# Tuning a nanobody against a death-on-curing protein

A tyrosine on one of the target's helices sits amid a cluster of nanobody side chains, some lying against its ring and others hydrogen bonding to it. The target is a death-on-curing family protein from Chroococcaceae, possibly a single domain of it, and the binder is a 121-residue nanobody. All structures and outcomes here come from computer prediction, and real binding may differ.

Target: MNIEWLSLDDVILMHDDQIRLYGGSAGVRDCGGLEATINRPQALKYYQPETSVFQLAACYATLAKAHCFVDGNKRTAAEVALVFLYLNGYRSKIEEVDLVEIFVEFVIGNITEEELAFIFEKNCVDLT

Starting nanobody: QVQLQESGGGLVQPGGSLRLSCAASGRTFGAEPMSWFRQAPGKEREFVATAIWIKGKTFYADSVQGRFTVSRDNAKNTVYLQMNSLKPEDTAVYYCAIEGFFGGNDELYYWGQGTQVTVSS

Co-folded model of the target and the binder:
Amino acid sequence: MNIEWLSLDDVILMHDDQIRLYGGSAGVRDCGGLEATINRPQALKYYQPETSVFQLAACYATLAKAHCFVDGNKRTAAEVALVFLYLNGYRSKIEEVDLVEIFVEFVIGNITEEELAFIFEKNCVDLT
Amino acid sequence: QVQLQESGGGLVQPGGSLRLSCAASGRTFGAEPMSWFRQAPGKEREFVATAIWIKGKTFYADSVQGRFTVSRDNAKNTVYLQMNSLKPEDTAVYYCAIEGFFGGNDELYYWGQGTQVTVSS
């Protein structure tokens, strides 16, 4: 069972598309932080092999809190998390309005990373 | 604002083939997944296939796996669904969609108007 990982380049591409399509200022504010954040999910799975795809998606979603981009951190984090799930055979059924609220609550700390993983698990359809 | 228009539906005999097209206008697509859904009379809309630009991955519902192929042509702003070995159970209105994940103040869910596919002997 192989995990389809998102690379640093994949995430930057998704961010640039978010800015192009929906506005905001381009740029990476903290390259080292971005790279560290994007590499966490693979490290987590390596050291804790029972880590679920949903937990890995939530790990990617911490981009929303890391402030690595000049603009579009929440939008990019949401896209990254849900594309990761999709690549690994899970389509989210979360409506856009709810997704916005979930990520706002996640950023301000009202939803933990573990709770976000559970939200993904409860709201995805298995495509495999 | 993106507008999606499906075409290529029609009447076909079991075992036949059709190629659906979904052309977008208004702006170029981003990295969002592009998907096909279908709805048979009296049933809920169901997932058929998706094309994900990142990594070039595609996914299919079990009922169409091996018979349908989704692809996209970025130059034409168009996504396709090649449907082979069609069965009466494939009869439905087929919709293409851009599945937006986050936008806050945008309408990220764009659906086409649908195209009818009828498979009957």

Numbering is sequential along each chain, so that tyrosine is target Y86. Each step makes one mutation in the baseline, the best nanobody so far.

## 1. I52M

I52M probably makes a worse binder. In CDR2, I52 rests against target Y86 and L87, and with methionine the complex has no reliable pose. Both side chains are hydrophobic, so the difference may be shape: isoleucine is branched and compact, methionine long and flexible.

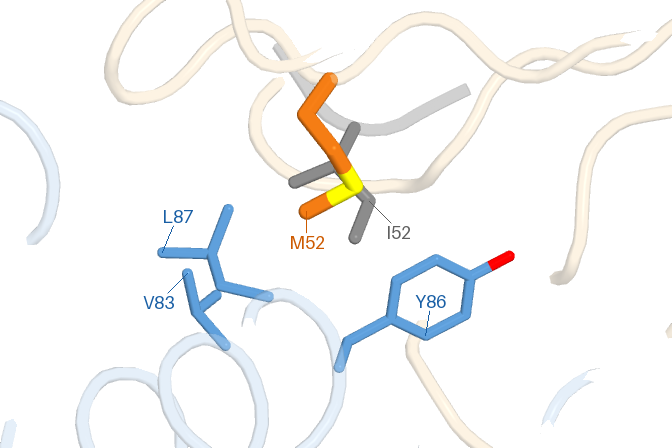
I52M beside target V83, Y86 and L87, with the old side chain in gray, the new one in orange and target residues in blue. In every panel, a dashed line is a polar contact in that particular model; the text follows the consensus of the predictions, so the two can differ.

## 2. I52D

Applied to this binder, I52D is predicted to be very detrimental to binding. Again, no convincing pose emerges. Aspartate would put a charge against the same greasy target pair, Y86 and L87, likely giving up water with little in return.

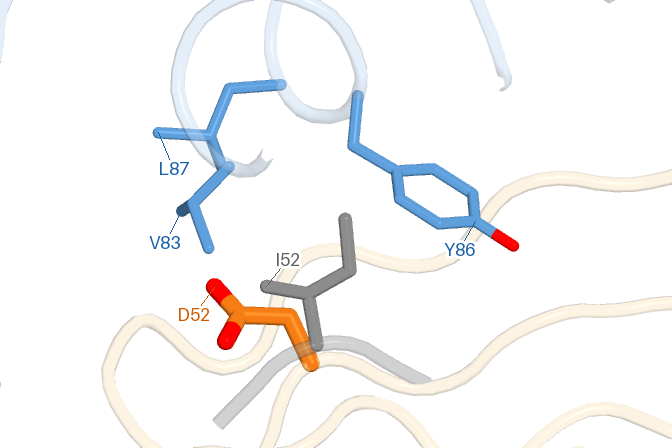
I52D, laid onto the earlier pose, with target V83, Y86 and L87.

## 3. K57Y

If you make K57Y, predicted binding goes down. This CDR2 lysine lays its carbon chain against target L87 and forms a salt bridge with target E4. The variant's placement is uncertain, but tyrosine cannot supply that charge, which may explain the loss.

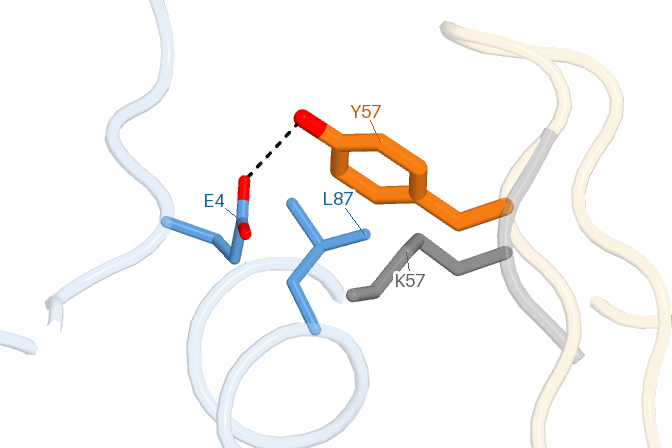
K57Y with target E4 and L87.

## 4. F102V

With F102V, the modelled complex stays about as strong as before. In CDR3, F102 touches target K74, R75, A78, L99 and V100. Valine meets target Y22 instead, and the neighboring binder residue F101 loses contact with target L82. The ring seems dispensable despite its broad reach. The baseline keeps F102.

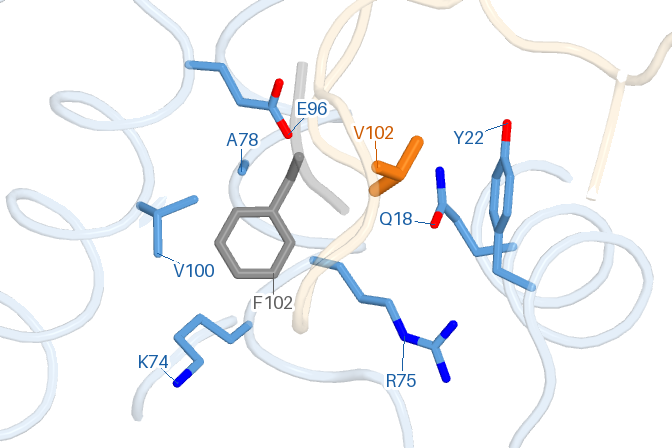
F102V with target Q18, Y22, K74, R75, A78, E96 and V100.

## 5. F59Y

As for F59Y, the nanobody is expected to bind more loosely. F59, in CDR2, lies against target Y86, L87, G89 and L127, where a helix gives way to loops. Tyrosine adds only a hydroxyl, yet the pose becomes unreliable. Perhaps a polar group at the ring's tip finds no partner.

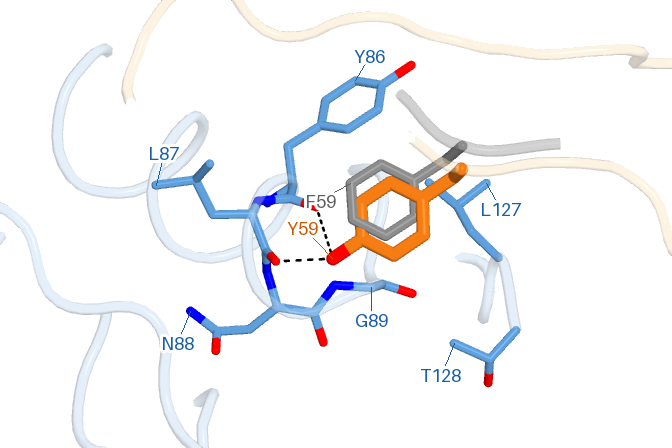
F59Y with target Y86, L87, N88, G89, L127 and T128.

## 6. A31S

A31S is expected to strengthen the complex. In CDR1, A31 hydrogen bonds to target D17 through its backbone. Serine keeps that bond and adds another from its side chain, a plausible source of the gain, since a small hydroxyl pairs well with a carboxylate.

Elsewhere, binder P33 reaches target V83, and binder K57 bonds to the backbone of target L87 while packing less against target E4. Binder F29 loses its backbone bond to target R20, and binder W53 leaves target L13. A31S joins the baseline.

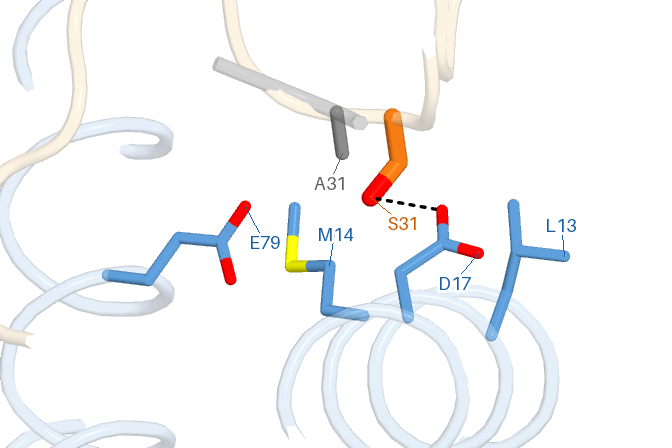
A31S with target L13, M14, D17 and E79.

## 7. F102L

F102L is probably a neutral change. Leucine keeps the ring's contacts with target R75, A78, L99 and V100, and trades target K74 for target F103. One hydrophobic side chain appears to stand in for another, and the baseline is unchanged.

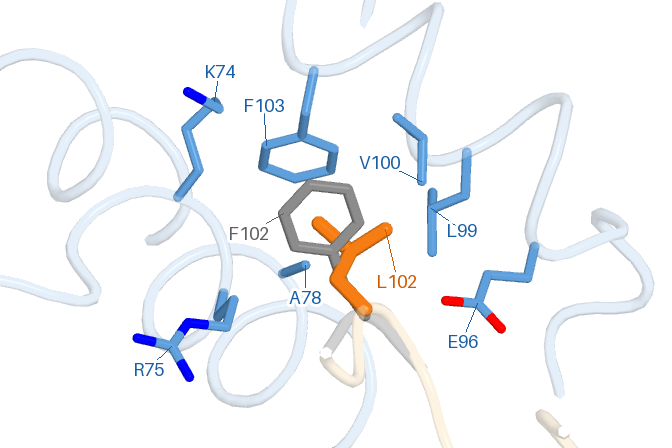
F102L with target K74, R75, A78, E96, L99, V100 and F103.

## 8. I54Q

Applied here, I54Q is predicted to harm binding badly. I54 in CDR2 sits against target D10, L13 and M14, along one face of a helix. Glutamine yields no dependable pose, and its polar amide is probably a poor match for the leucine and methionine.

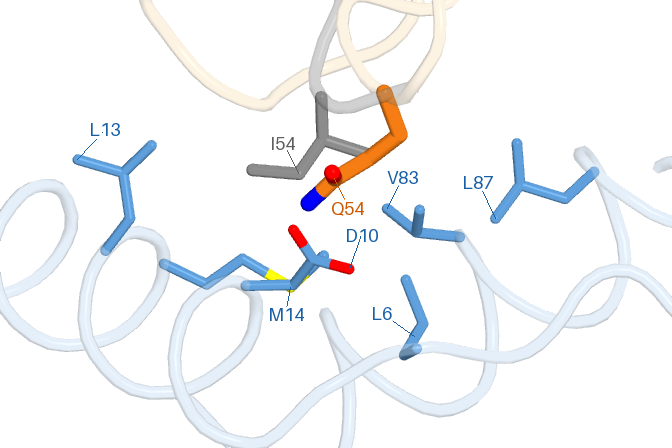
I54Q with target L6, D10, L13, M14, V83 and L87.

## 9. L108D

If you make L108D, predicted binding stays put. In CDR3, L108 leans on target E96, and aspartate brings a like charge close to it. That would normally be unfavorable, and the contacts do not explain why it is tolerated. The baseline keeps leucine.

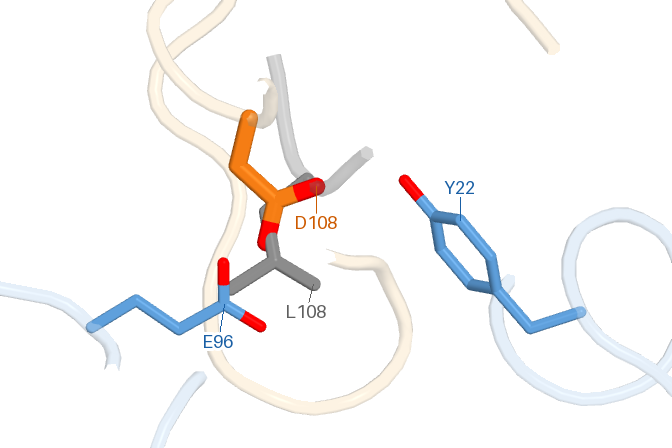
L108D with target Y22 and E96.

## 10. G30R

Owing to G30R, the modelled complex weakens. G30 in CDR1 only grazes target D17 and R20, and the arginine variant cannot be placed with confidence. Arginine might be repelled by target R20, or the loop may need glycine's backbone freedom.

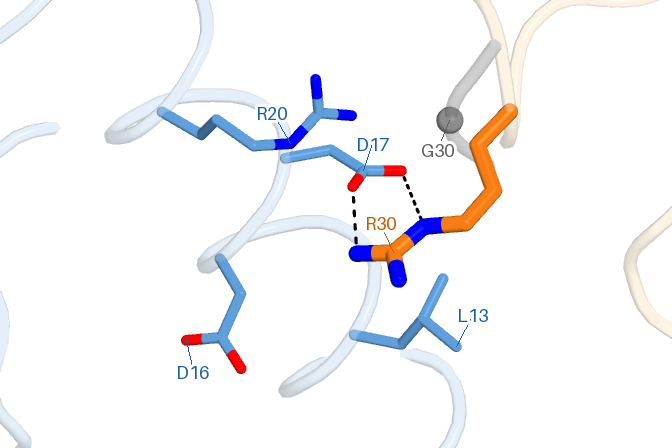
G30R with target L13, D16, D17 and R20.

## 11. E32R

With E32R, the nanobody is expected to bind far more loosely. E32 in CDR1 rests against target Y22 and hydrogen bonds to it, and no trustworthy pose remains after the swap. Arginine reverses the charge and replaces an acceptor with a longer donor, either of which could upset this pairing.

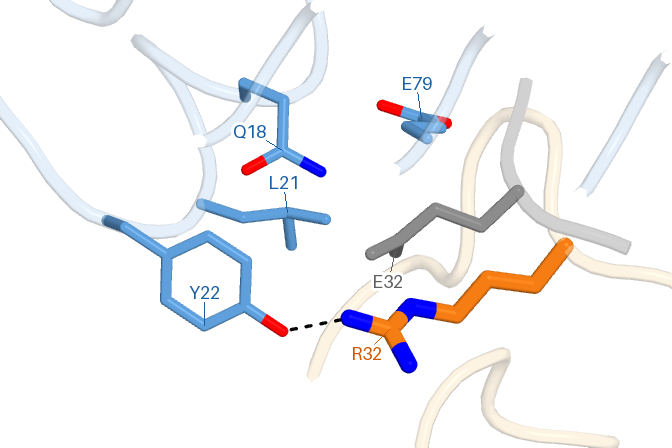
E32R with target Q18, L21, Y22 and E79.

## 12. S31N

S31N is expected to weaken the complex sharply. S31 holds target D17 through both backbone and side chain, whereas asparagine leaves the pose unresolved. Since alanine also fits here, size is the likely problem: asparagine can hydrogen bond, but may be too bulky.

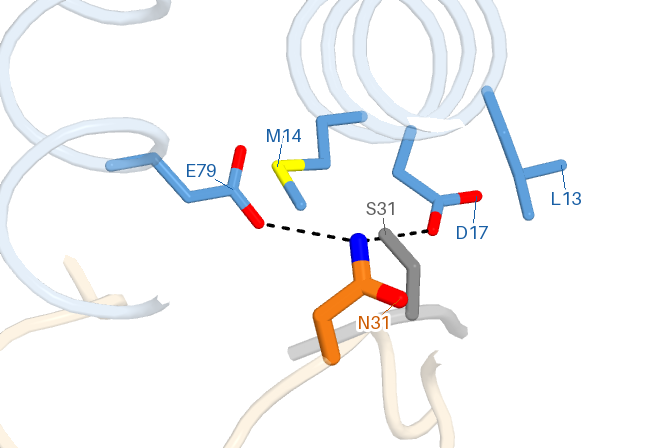
S31N with target L13, M14, D17 and E79.

## 13. F59W

F59W probably makes a better binder. In this baseline, F59 touches target Y86, L87, G89, L127 and T128. Tryptophan stays against the last three and hydrogen bonds to the backbone of target Y86. Its ring NH may be positioned to reach a carbonyl that tyrosine's hydroxyl could not.

The predicted gain comes even though binder K57 loses its salt bridge to target E4 and its bond to the backbone of target L87. F59W is carried forward.

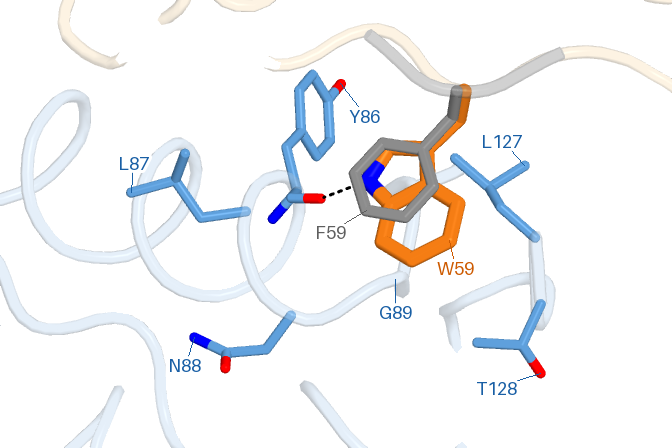
F59W with target Y86, L87, N88, G89, L127 and T128.

## 14. T28I

Applied to this baseline, T28I is predicted to be detrimental to binding. T28 in CDR1 hydrogen bonds to target R20, while isoleucine merely brushes target R20 and L21. Losing the hydroxyl likely costs more than is recovered by a new bond from binder K55 to the backbone of target W5.

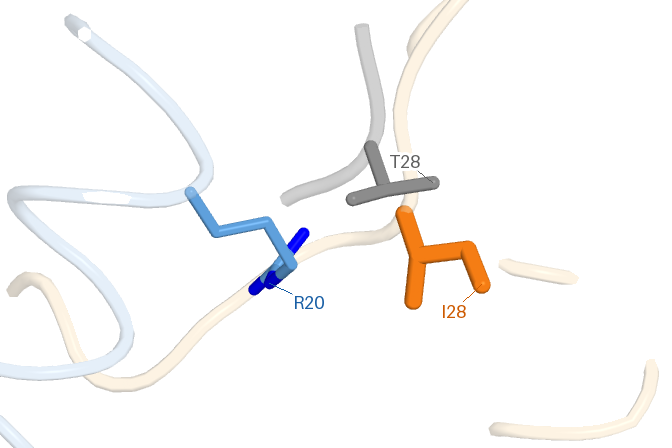
T28I with target R20.

## 15. F102L

If you make F102L now, predicted binding goes up. In this baseline, F102 touches only target R75. Leucine settles against target E96 and bonds to it through its backbone. Binder F101 gains backbone bonds to target Q18 and E79, and binder K57 regains its salt bridge with target E4, though binder S31 loses a bond to target E79.

The same mutation was neutral in step 7, before F59W. The ring now has fewer contacts to give up, and leucine may let CDR3 reseat. F102L joins the baseline.

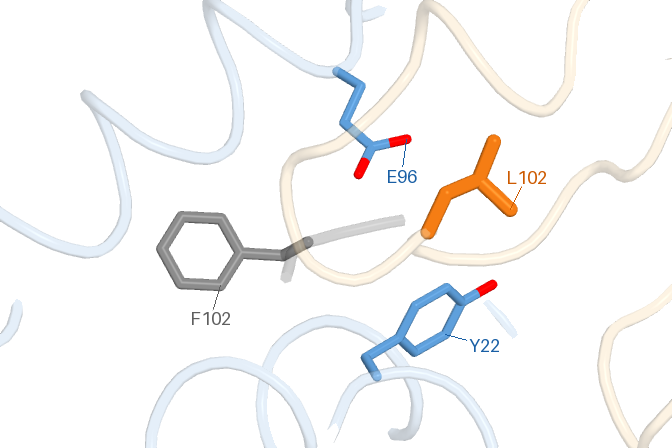
F102L with target Y22 and E96, the old binder laid onto the new pose.

## 16. F29L

Owing to F29L, the modelled complex weakens greatly. Both side chains at this CDR1 position hardly reach target R20, so direct contacts do not explain it. The ring may support the loop from within.

Elsewhere, binder K57 loses its salt bridge to target E4, and binder F101 loses its backbone bond to target Q18 and its contact with target R75. New contacts from binder T50 to target Y86 and binder L102 to target A78 apparently do not compensate.

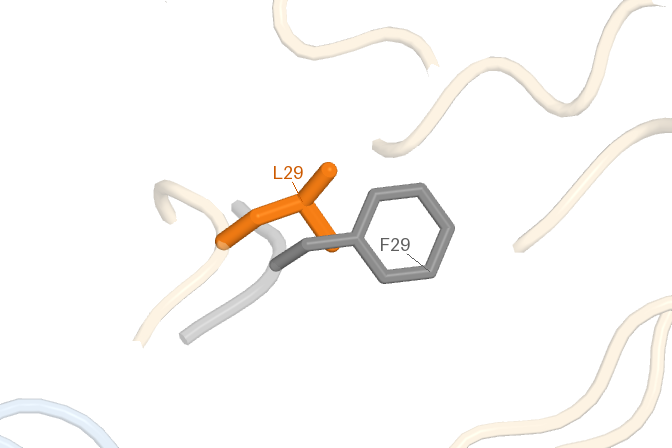
F29L, with no target residue close enough to be drawn.

## 17. I52M

Repeated on this baseline, I52M is expected to loosen binding severely. I52 still rests against target Y86 and L87, and methionine again gives no credible pose. With aspartate also faring poorly, this spot seems to need isoleucine's shape as well as its hydrophobicity.

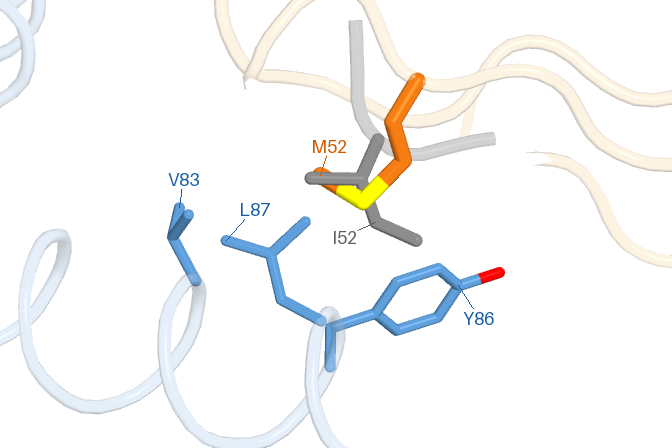
I52M with target V83, Y86 and L87.

## What this target wants

The best design comes from step 15 and carries A31S, F59W and F102L. It is predicted to bind far better than the starting nanobody, with moderate confidence in the modelled interface.

Final nanobody: QVQLQESGGGLVQPGGSLRLSCAASGRTFGSEPMSWFRQAPGKEREFVATAIWIKGKTWYADSVQGRFTVSRDNAKNTVYLQMNSLKPEDTAVYYCAIEGFLGGNDELYYWGQGTQVTVSS

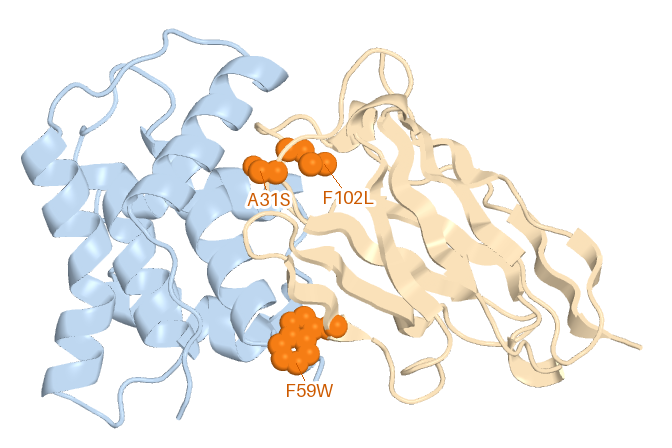
The final complex, with the target in pale blue, the binder in pale orange and side chains that differ from the start as orange spheres.

The predictions favor hydrophobic cover around target Y86 and L87: isoleucine at binder position 52, and tryptophan at 59, where it also bonds to the target backbone. Nearby, they favor binder I54 against target M14 and binder K57 near target E4. Binder E99 bonds to target Y86 and R91, and binder K55 pairs with target D10, though neither was varied.

In CDR1, they favor well-matched polar partners: binder T28 for target R20, a small S31 for target D17 and E32 for target Y22, with F29 and G30 left alone. In CDR3, the untested F101 spreads across target R75, A78, L99 and V100, while the loop's backbone bonds to target E96. Binder position 102 is more forgiving, with leucine preferred in the final context, and 108 tolerates aspartate.

The changes the predictions discourage are methionine or aspartate at binder position 52, glutamine at 54, tyrosine at 57 or 59, isoleucine at 28, leucine at 29, asparagine at 31 and arginine at 30 or 32.